Editing a minibinder against a DUF4249 family protein

The starting design is an 84-residue minibinder that lies against a DUF4249 family protein, possibly a single domain of it, using two helices and a loop. All structures here are computed, and every outcome is a model's estimate rather than a measurement.

Target: MKKVFLLMLFPFLMSFQCEDDFENAGFETSYKIQNNSNVDLFYIDESNQISQIAQQSSSIIGSTLNNETIAVMPTASLLFETIKLYASENGDYVLRYQQTPVDDELWVLSEPLENVFEYTLIITDQLLD

Starting design: DEEKRAILEFLRKEEGRQIRKGRYAYQKWLEENGLKVPYNIRAVPVEAIIAVLEQSDDPIAQKGVRFLRMAEFLQAMIEYVENN

Structure prediction before any mutation:
């Protein structure tokens, strides 16, 4: 029964296969900030809200899809033009790190899963000085 | 069971591919209509995408719905195989 069920479904699945212009569609690139520092960092998200990246943690700040088998560089993503990271000091947010404009060379590319790319910006205590 | 693991691996990989194709279609549909593309398309629930795209006659929206409905079907198949 289990094998017959799967054998009957396979031809059905083939009939729903979509057109060629989406052949390579869905290669994903994510943009991650890895906070390897001893301070909590903050940024202004797309909703103009303050978001936190806790010390020694990371956050994915964006993701995009393309129709090619290559990663989308941060400058090509059309998601952000700058990176600005703040720390909370005496109740005030103080700018501690920025890329103005974003610089692709400062991000580390990886492929954590097949067809899923990730650009990581690694923030250390040294970078925050 | 080796056959079960191979089938599940195939189904999960294909489900992921369909989801990404559907998200790509959603992204393109937003761009073509001058709508804001979320910074993190990965975080948008699949069902929310379907709900929006179903209302459009645009061929790209229709393709996106088909991809995401296939992904839902593949998830149901994965659950069946896991439990049987």
């Amino acid at each position: 029964m289990k094998k017959v069920f799967l054998l009957m479904l396979f031809p059905f699945l083939m009939s729903f296969q979509c057109e060629d212009d989406f052949e390579n569609a869905g290669f994903e690139t994510s943009y991650k900030i890895q906070n390897n520092s001893n301070v909590d960092l903050f940024y202004i998200d797309e909703s103009n809200q303050i978001s936190q990246i806790a010390q020694q943690s990371s956050s994915i700040i964006g993701s995009t899809l393309n129709n090619e088998t290559i990663a989308v560089m941060p400058t090509a993503s059309l998601l952000f033009e700058t990176i600005k990271l703040y720390a909370s000091e005496n109740g005030d947010y103080v700018l501690r790190y920025q890329q103005t404009p974003v610089d692709d060379e400062l991000w580390v590319l990886s492929e954590p899963l097949e067809n899923v790319f990730e650009y990581t910006l690694i923030i250390t205590d040294q970078l925050l000085d | 069971d080796e056959e079960k693991r191979a089938i599940l691996e195939f189904l999960r990989k294909e489900e992921g591919r369909q989801i990404r194709k559907g998200r790509y279609a959603y992204q393109k549909w937003l761009e073509e209509n001058g709508l804001k593309v979320p910074y993190n398309i990965r975080a948008v629930p699949v069902e929310a995408i379907i709900a929006v795209l179903e209302q459009s006659d645009d061929p790209i929206a229709q393709k996106g719905v088909r991809f995401l409905r296939m992904a839902e079907f593949l998830q149901a198949m994965i659950e069946y195989v896991e439990n049987n």

The binder's first and third helices both meet the target's hydrophobic N-terminal helix. Farther along the first helix, binder Arg20, Tyr24 and Gln27 reach the region around target Gly26 and Leu65. The binder's loop, including Tyr39 to Arg42, runs beside the target strand carrying Gly62 and Ser63. Each trial edits one binder residue in the running best, which is initially this design.

Trial 1. Glu3, in the first helix, forms a salt bridge with target Lys3. What does reversing its charge with Glu3→Arg do? Result: Predicted binding is essentially unchanged, and the edit is dropped. Arg3 has no stable partner, and binder Met70 loses touch with target Leu13. The salt bridge appears to contribute little.

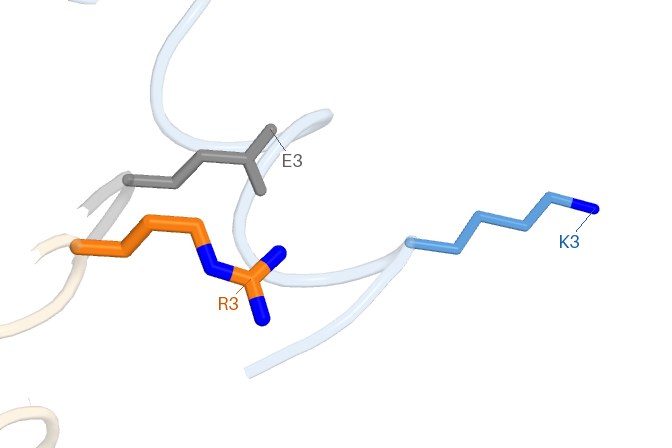
Glu3→Arg near target Lys3, with the old side chain gray, the new one orange and target residues blue. Here and below, any dashes link polar atoms that lie close in one sampled model; the description keeps to bonds found in a majority of the models.

Trial 2. Tyr24, in the first helix, rests against target Phe22, Ala25, Leu65, Asn66 and Asn67. How does Tyr24→Ser fare? Result: Predicted affinity is lower, so tyrosine stays. The model cannot place this variant with confidence, leaving its contacts uncertain. Serine is probably too small to cover the surface that the ring spans.

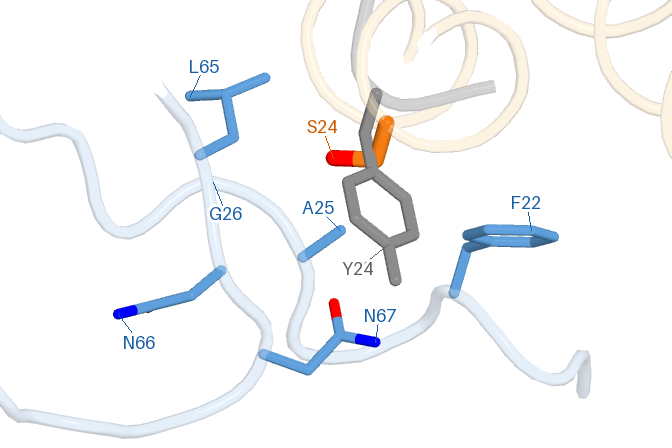
Tyr24→Ser with target Phe22, Ala25, Leu65, Asn66 and Asn67.

Trial 3. Leu74, in the third helix, only grazes target Leu13. Does Leu74→Ile matter? Result: Predicted affinity is about the same, and leucine remains. Isoleucine makes no lasting target contact, but there was probably little to lose.

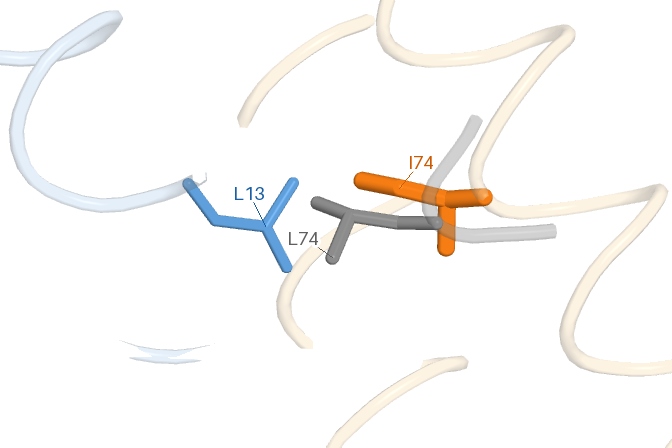
Leu74→Ile near target Leu13.

Trial 4. Glu3→Asp shortens the acid that pairs with target Lys3. What follows? Result: Predicted binding hardly moves, and the edit is set aside. Asp3 holds no steady contact, again suggesting that this salt bridge is dispensable.

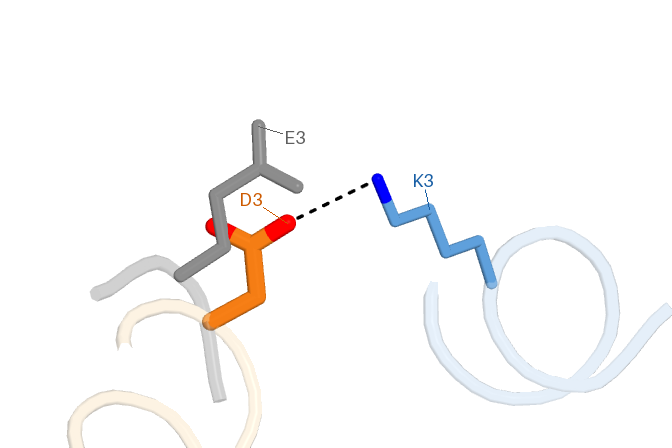
Glu3→Asp near target Lys3.

Trial 5. Met70, in the third helix, packs against target Leu13 and Phe16. What happens when Met70→Asp puts a charge there? Result: Predicted affinity stays level, and methionine is retained. Asp70 still touches Phe16 but not Leu13, while binder residues 40 to 42 gain hydrogen bonds to target Ser63. Either the lost packing matters little or the loop's gains offset it.

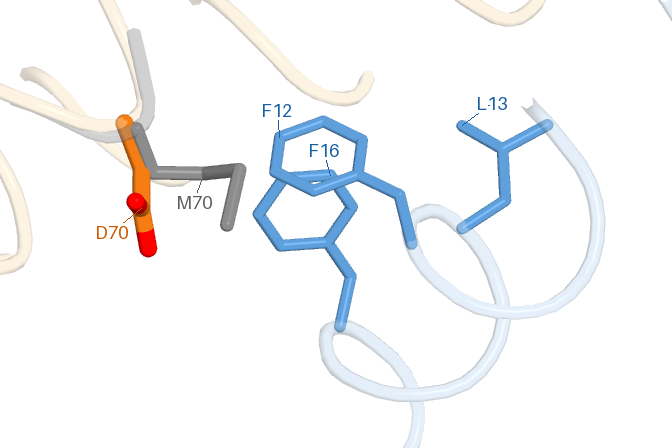
Met70→Asp with target Phe12, Leu13 and Phe16.

Trial 6. How does a hydrophobic replacement, Met70→Leu, suit the same spot against target Leu13 and Phe16? Result: Predicted binding is roughly unchanged, and the edit is not kept. The modelled pose is unreliable, so it says little about how leucine would pack.

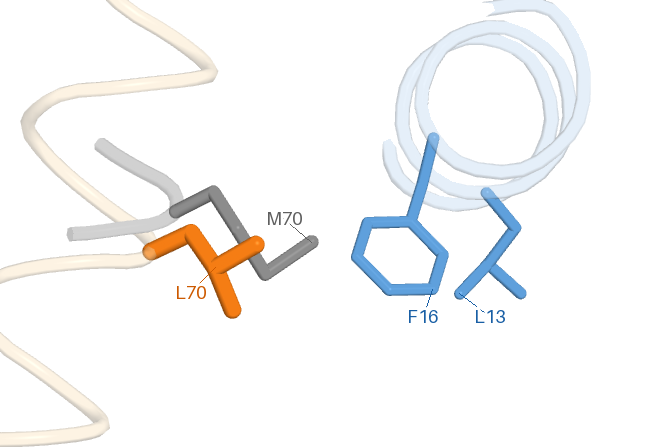
Met70→Leu with target Leu13 and Phe16.

Trial 7. Tyr39, in the loop, packs on target Glu46 and Leu79. Its backbone hydrogen-bonds to Glu46 and to the backbone of target Ser63, and it also bonds to the Leu79 backbone. What does Tyr39→Arg do? Result: The variant is expected to be a much stronger binder and becomes the running best. Arg39 preserves those contacts and also reaches target Phe80, although packing is lost between binder Arg42 and target Glu28 and between binder Met70 and target Leu13. Arginine's reach may explain the gain, along with a positive charge near the acidic Glu46, though no salt bridge is seen.

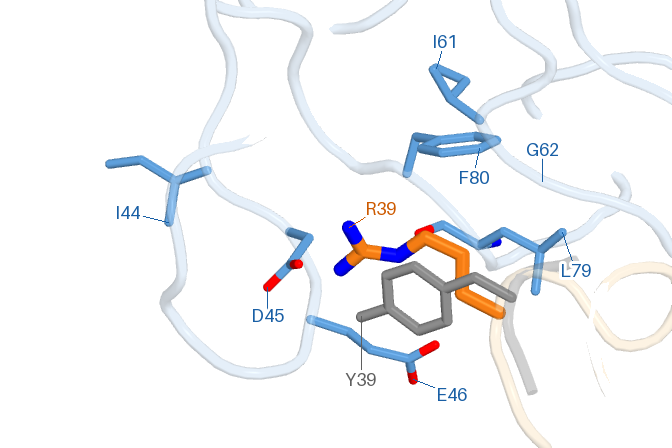
Tyr39→Arg with target Asp45, Glu46, Leu79 and Phe80.

Trial 8. Glu3→Met replaces the partner of target Lys3 with a nonpolar side chain. What is the effect? Result: Predicted affinity is little changed, so Glu3 stays. Met3 packs on target Leu6, while binder Arg39 loses its packing on target Leu79. Position 3 seems indifferent to the chemistries tried.

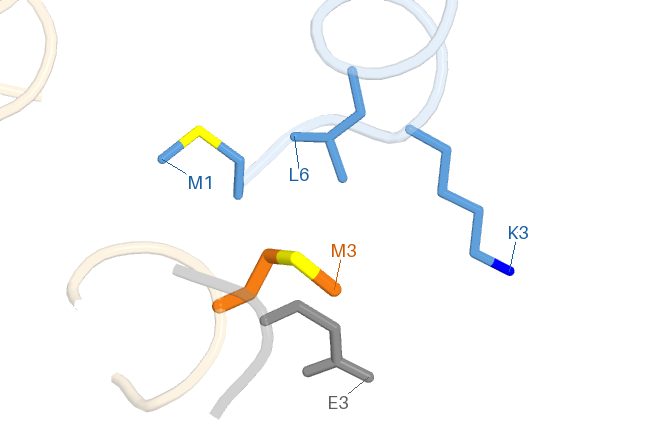
Glu3→Met with target Met1, Lys3 and Leu6.

Trial 9. Arg23, in the first helix, just brushes target Leu65. How does Arg23→Lys compare? Result: Predicted binding is improved, and Lys23 joins Arg39 in the running best. Lysine touches Leu65 just as lightly, and binder Arg42 loses a hydrogen bond to target Ser30. The contacts do not explain the gain.

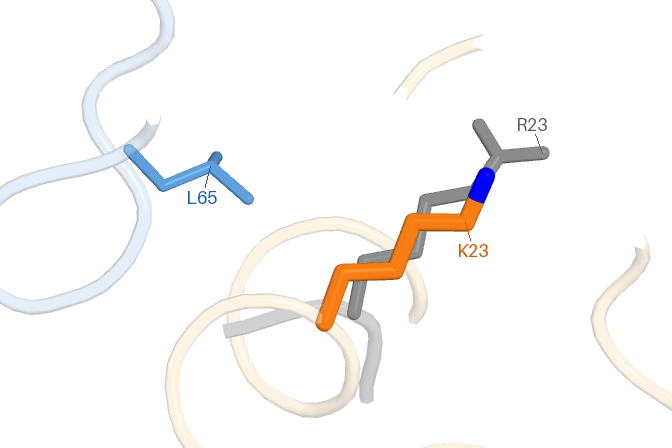
Arg23→Lys near target Leu65.

Trial 10. Arg20, in the first helix, hydrogen-bonds to the backbone of target Gly26 and packs on Gly26, Leu65 and Val116. What comes of Arg20→Tyr? Result: The edit is expected to reduce affinity sharply and is discarded. Tyr20 packs on target Ala25, Gly26, Phe27 and Leu65 and bonds to the backbones of Gly26, Phe27 and Asn66. However, it misses Val116, and binder Lys13 loses its salt bridge to target Glu114. New contacts apparently cannot replace arginine's reach or its charge in these acidic surroundings.

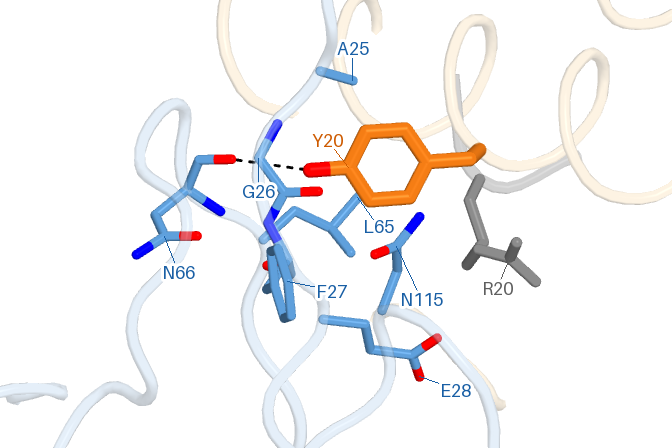
Arg20→Tyr with target Ala25, Gly26, Phe27, Leu65 and Asn66.

Trial 11. Arg42, in the loop, now forms a salt bridge with target Glu28 and packs on target Ile60. How does Arg42→Ser fare? Result: Predicted binding is stronger, and Ser42 is carried forward. Serine hydrogen-bonds to Glu28 and, through both side chain and backbone, to target Ser63. Binder Asn40 and Ile41 also bond to Ser63, though Asn40 gives up a bond to the Ile60 backbone and Ile41 its packing on Ser63. A small polar residue may let the loop settle against the strand, outweighing the lost salt bridge.

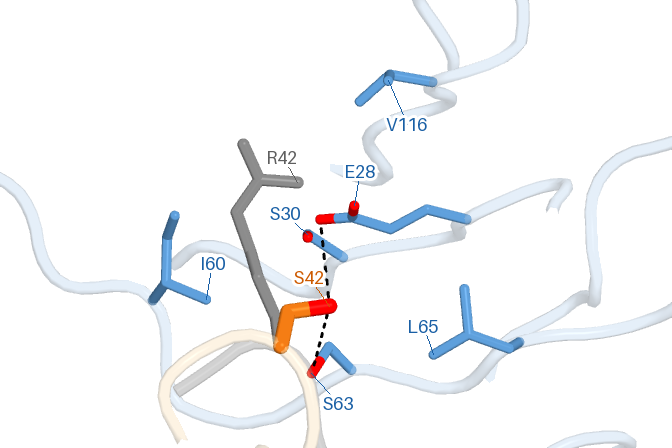
Arg42→Ser with target Glu28, Ser30, Ile60 and Ser63.

Trial 12. Arg20→Gln puts a shorter, neutral residue where arginine meets target Gly26, Leu65 and Val116. What happens? Result: Predicted affinity is far lower, and Arg20 remains. Gln20 keeps the hydrogen bond and packing at Gly26 but reaches neither Leu65 nor Val116, and extra packing elsewhere does not compensate. Tyrosine and glutamine both keep the Gly26 bond while losing Val116 and the charge, which suggests that this bond alone is insufficient.

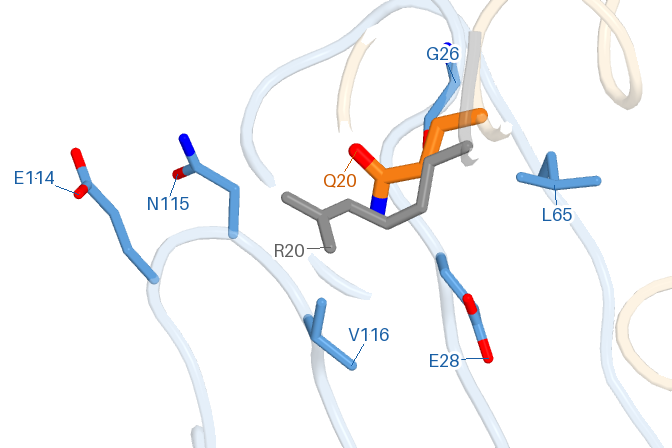
Arg20→Gln with target Gly26, Glu28, Leu65 and Val116.

Trial 13. Ile7, in the first helix, packs against target Leu6. What does trimming it with Ile7→Val do? Result: Predicted binding is much the same, and isoleucine stays. Val7 has no persistent target contact, while binder Arg39 gains a hydrogen bond to the backbone of target Leu79. The Leu6 contact looks minor.

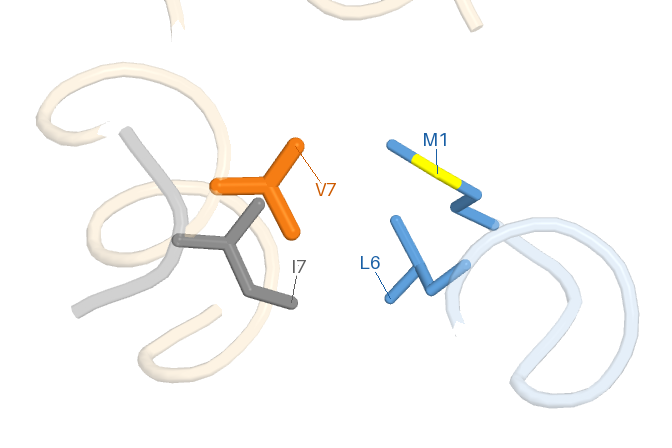
Ile7→Val with target Met1 and Leu6.

Trial 14. Ile7→Ala removes most of the side chain that touches target Leu6. Does affinity respond? Result: Predicted affinity holds steady, and the edit is dropped. Ala7 makes no stable contact, supporting the inference that bulk here adds little.

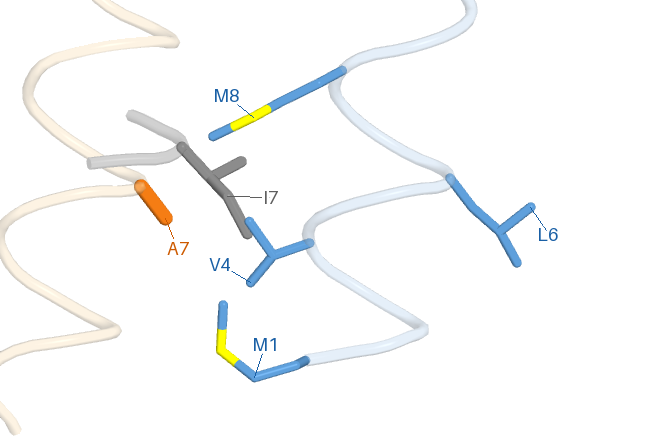
Ile7→Ala with target Met1, Val4, Leu6 and Met8.

Trial 15. Tyr24 lies across target Phe22, Ala25 and Leu65 to Asn67, and now also hydrogen-bonds to Asn67. What is the effect of Tyr24→Asn? Result: This variant is expected to be a much weaker binder, so Tyr24 is kept. Asn24 touches Leu65 and bonds to Asn67 and the Asn66 backbone, but leaves Phe22 and Ala25, which binder Lys21 and Arg17 respectively pick up. Together with the serine trial, this suggests that small polar groups cannot stand in for the ring's broad packing.

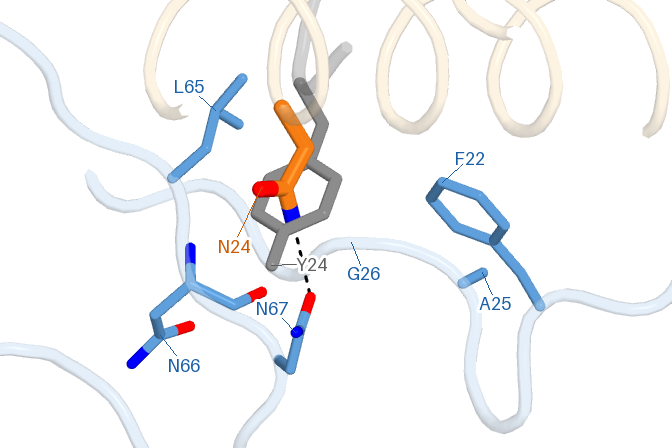
Tyr24→Asn with target Phe22, Ala25, Leu65, Asn66 and Asn67.

Trial 16. Lys23 makes only glancing contact with target Leu65. What does Lys23→Pro do? Result: Predicted binding is greatly reduced, and lysine stays. Pro23 still grazes Leu65, but binder Arg20 loses its bond to target Gly26 and its packing on Leu65, and binder Lys13 parts from target Glu114. Proline lacks the backbone NH that a helix uses, so it probably distorts the first helix and displaces these neighbors.

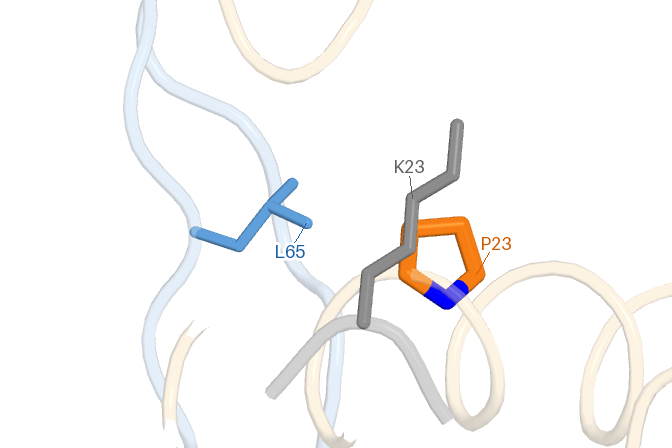
Lys23→Pro near target Leu65.

Trial 17. Ile7→Leu changes the branching of the side chain against target Leu6. How does it compare? Result: Predicted affinity is similar, and the edit is not adopted. Leu7 merely skims target Phe5 and Leu9, while binder Met77 gains packing on target Phe12. Like valine and alanine, leucine points to a tolerant position.

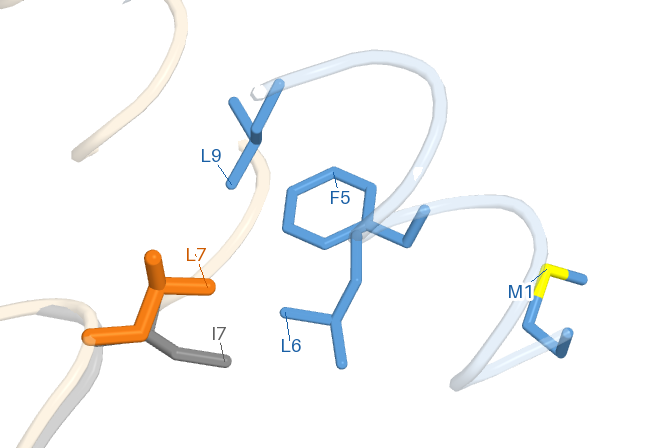
Ile7→Leu with target Phe5, Leu6 and Leu9.

Trial 18. Arg17, in the first helix, lightly touches target Glu114 and Asn115. What follows from Arg17→Leu? Result: Predicted binding shows no clear change, so arginine remains. Leu17 brushes target Ala25 and Gly26 instead. Binder Arg20 gains packing on target Glu28, and binder Glu3 regains its salt bridge to target Lys3. Neither residue at position 17 seems close enough to matter.

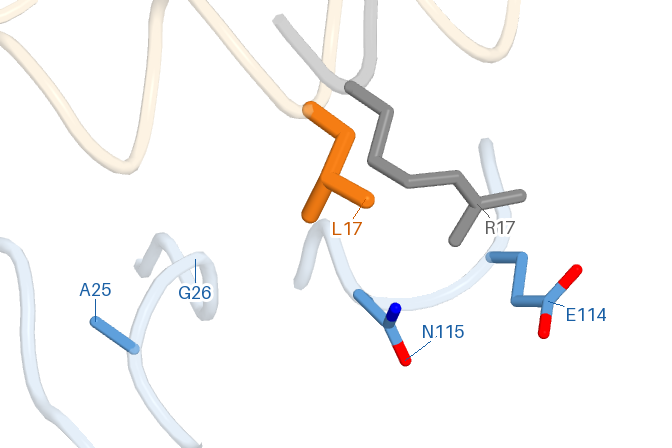
Arg17→Leu with target Ala25, Gly26, Glu114 and Asn115.

Trial 19. Arg66, in the third helix, makes marginal contact with target Glu19. How does Arg66→Leu fare? Result: Predicted affinity is effectively unchanged, and the running best stands. Leu66 has no steady partner, and binder Arg39 regains packing on target Leu79. The opposite charges of Arg66 and Glu19 probably interact too loosely to count.

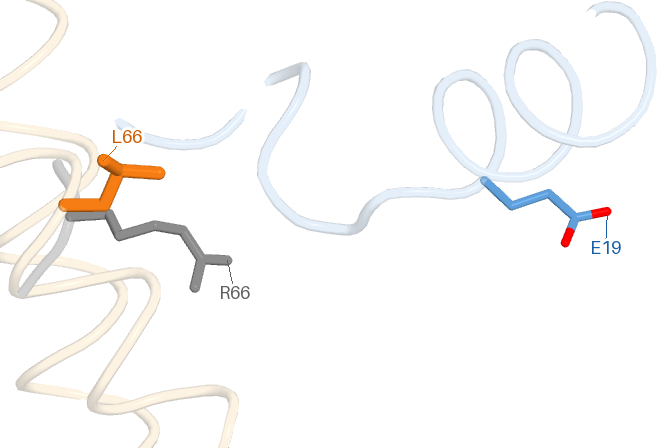
Arg66→Leu near target Glu19.

The best design overall carries Tyr39→Arg, Arg23→Lys and Arg42→Ser. Its predicted binding is far stronger than that of the starting design, and its interface is modelled with confidence.

Final design: DEEKRAILEFLRKEEGRQIRKGKYAYQKWLEENGLKVPRNISAVPVEAIIAVLEQSDDPIAQKGVRFLRMAEFLQAMIEYVENN

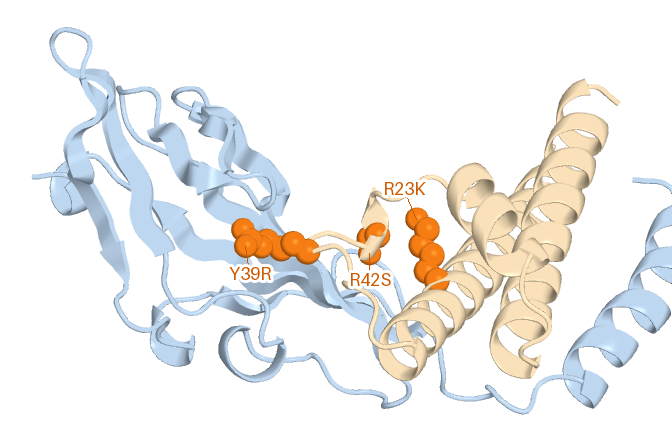
The final complex, with the target pale blue, the binder pale orange and side chains that differ from the start as orange spheres.

The predictions favor a binder anchored by positions 20 and 24 of its first helix and by its loop. At 20 they favor long, positive arginine, reaching target Gly26, Leu65 and Val116. At 24 they favor a large aromatic side chain spanning target Phe22, Ala25 and Leu65 to Asn67. The loop does best with arginine at 39, against target Glu46 and Phe80, and small, polar serine at 42, bonding to target Glu28 and Ser63. Lysine is preferred at 23, for reasons that remain unclear.

The edits tried at binder positions 3, 7, 17, 66, 70 and 74 make little difference to predicted affinity, and other contacts, such as binder Gln27 with target Thr64 and Leu65, remain untested. The predictions argue against tyrosine or glutamine at 20, small polar residues at 24, and proline within the helix at 23.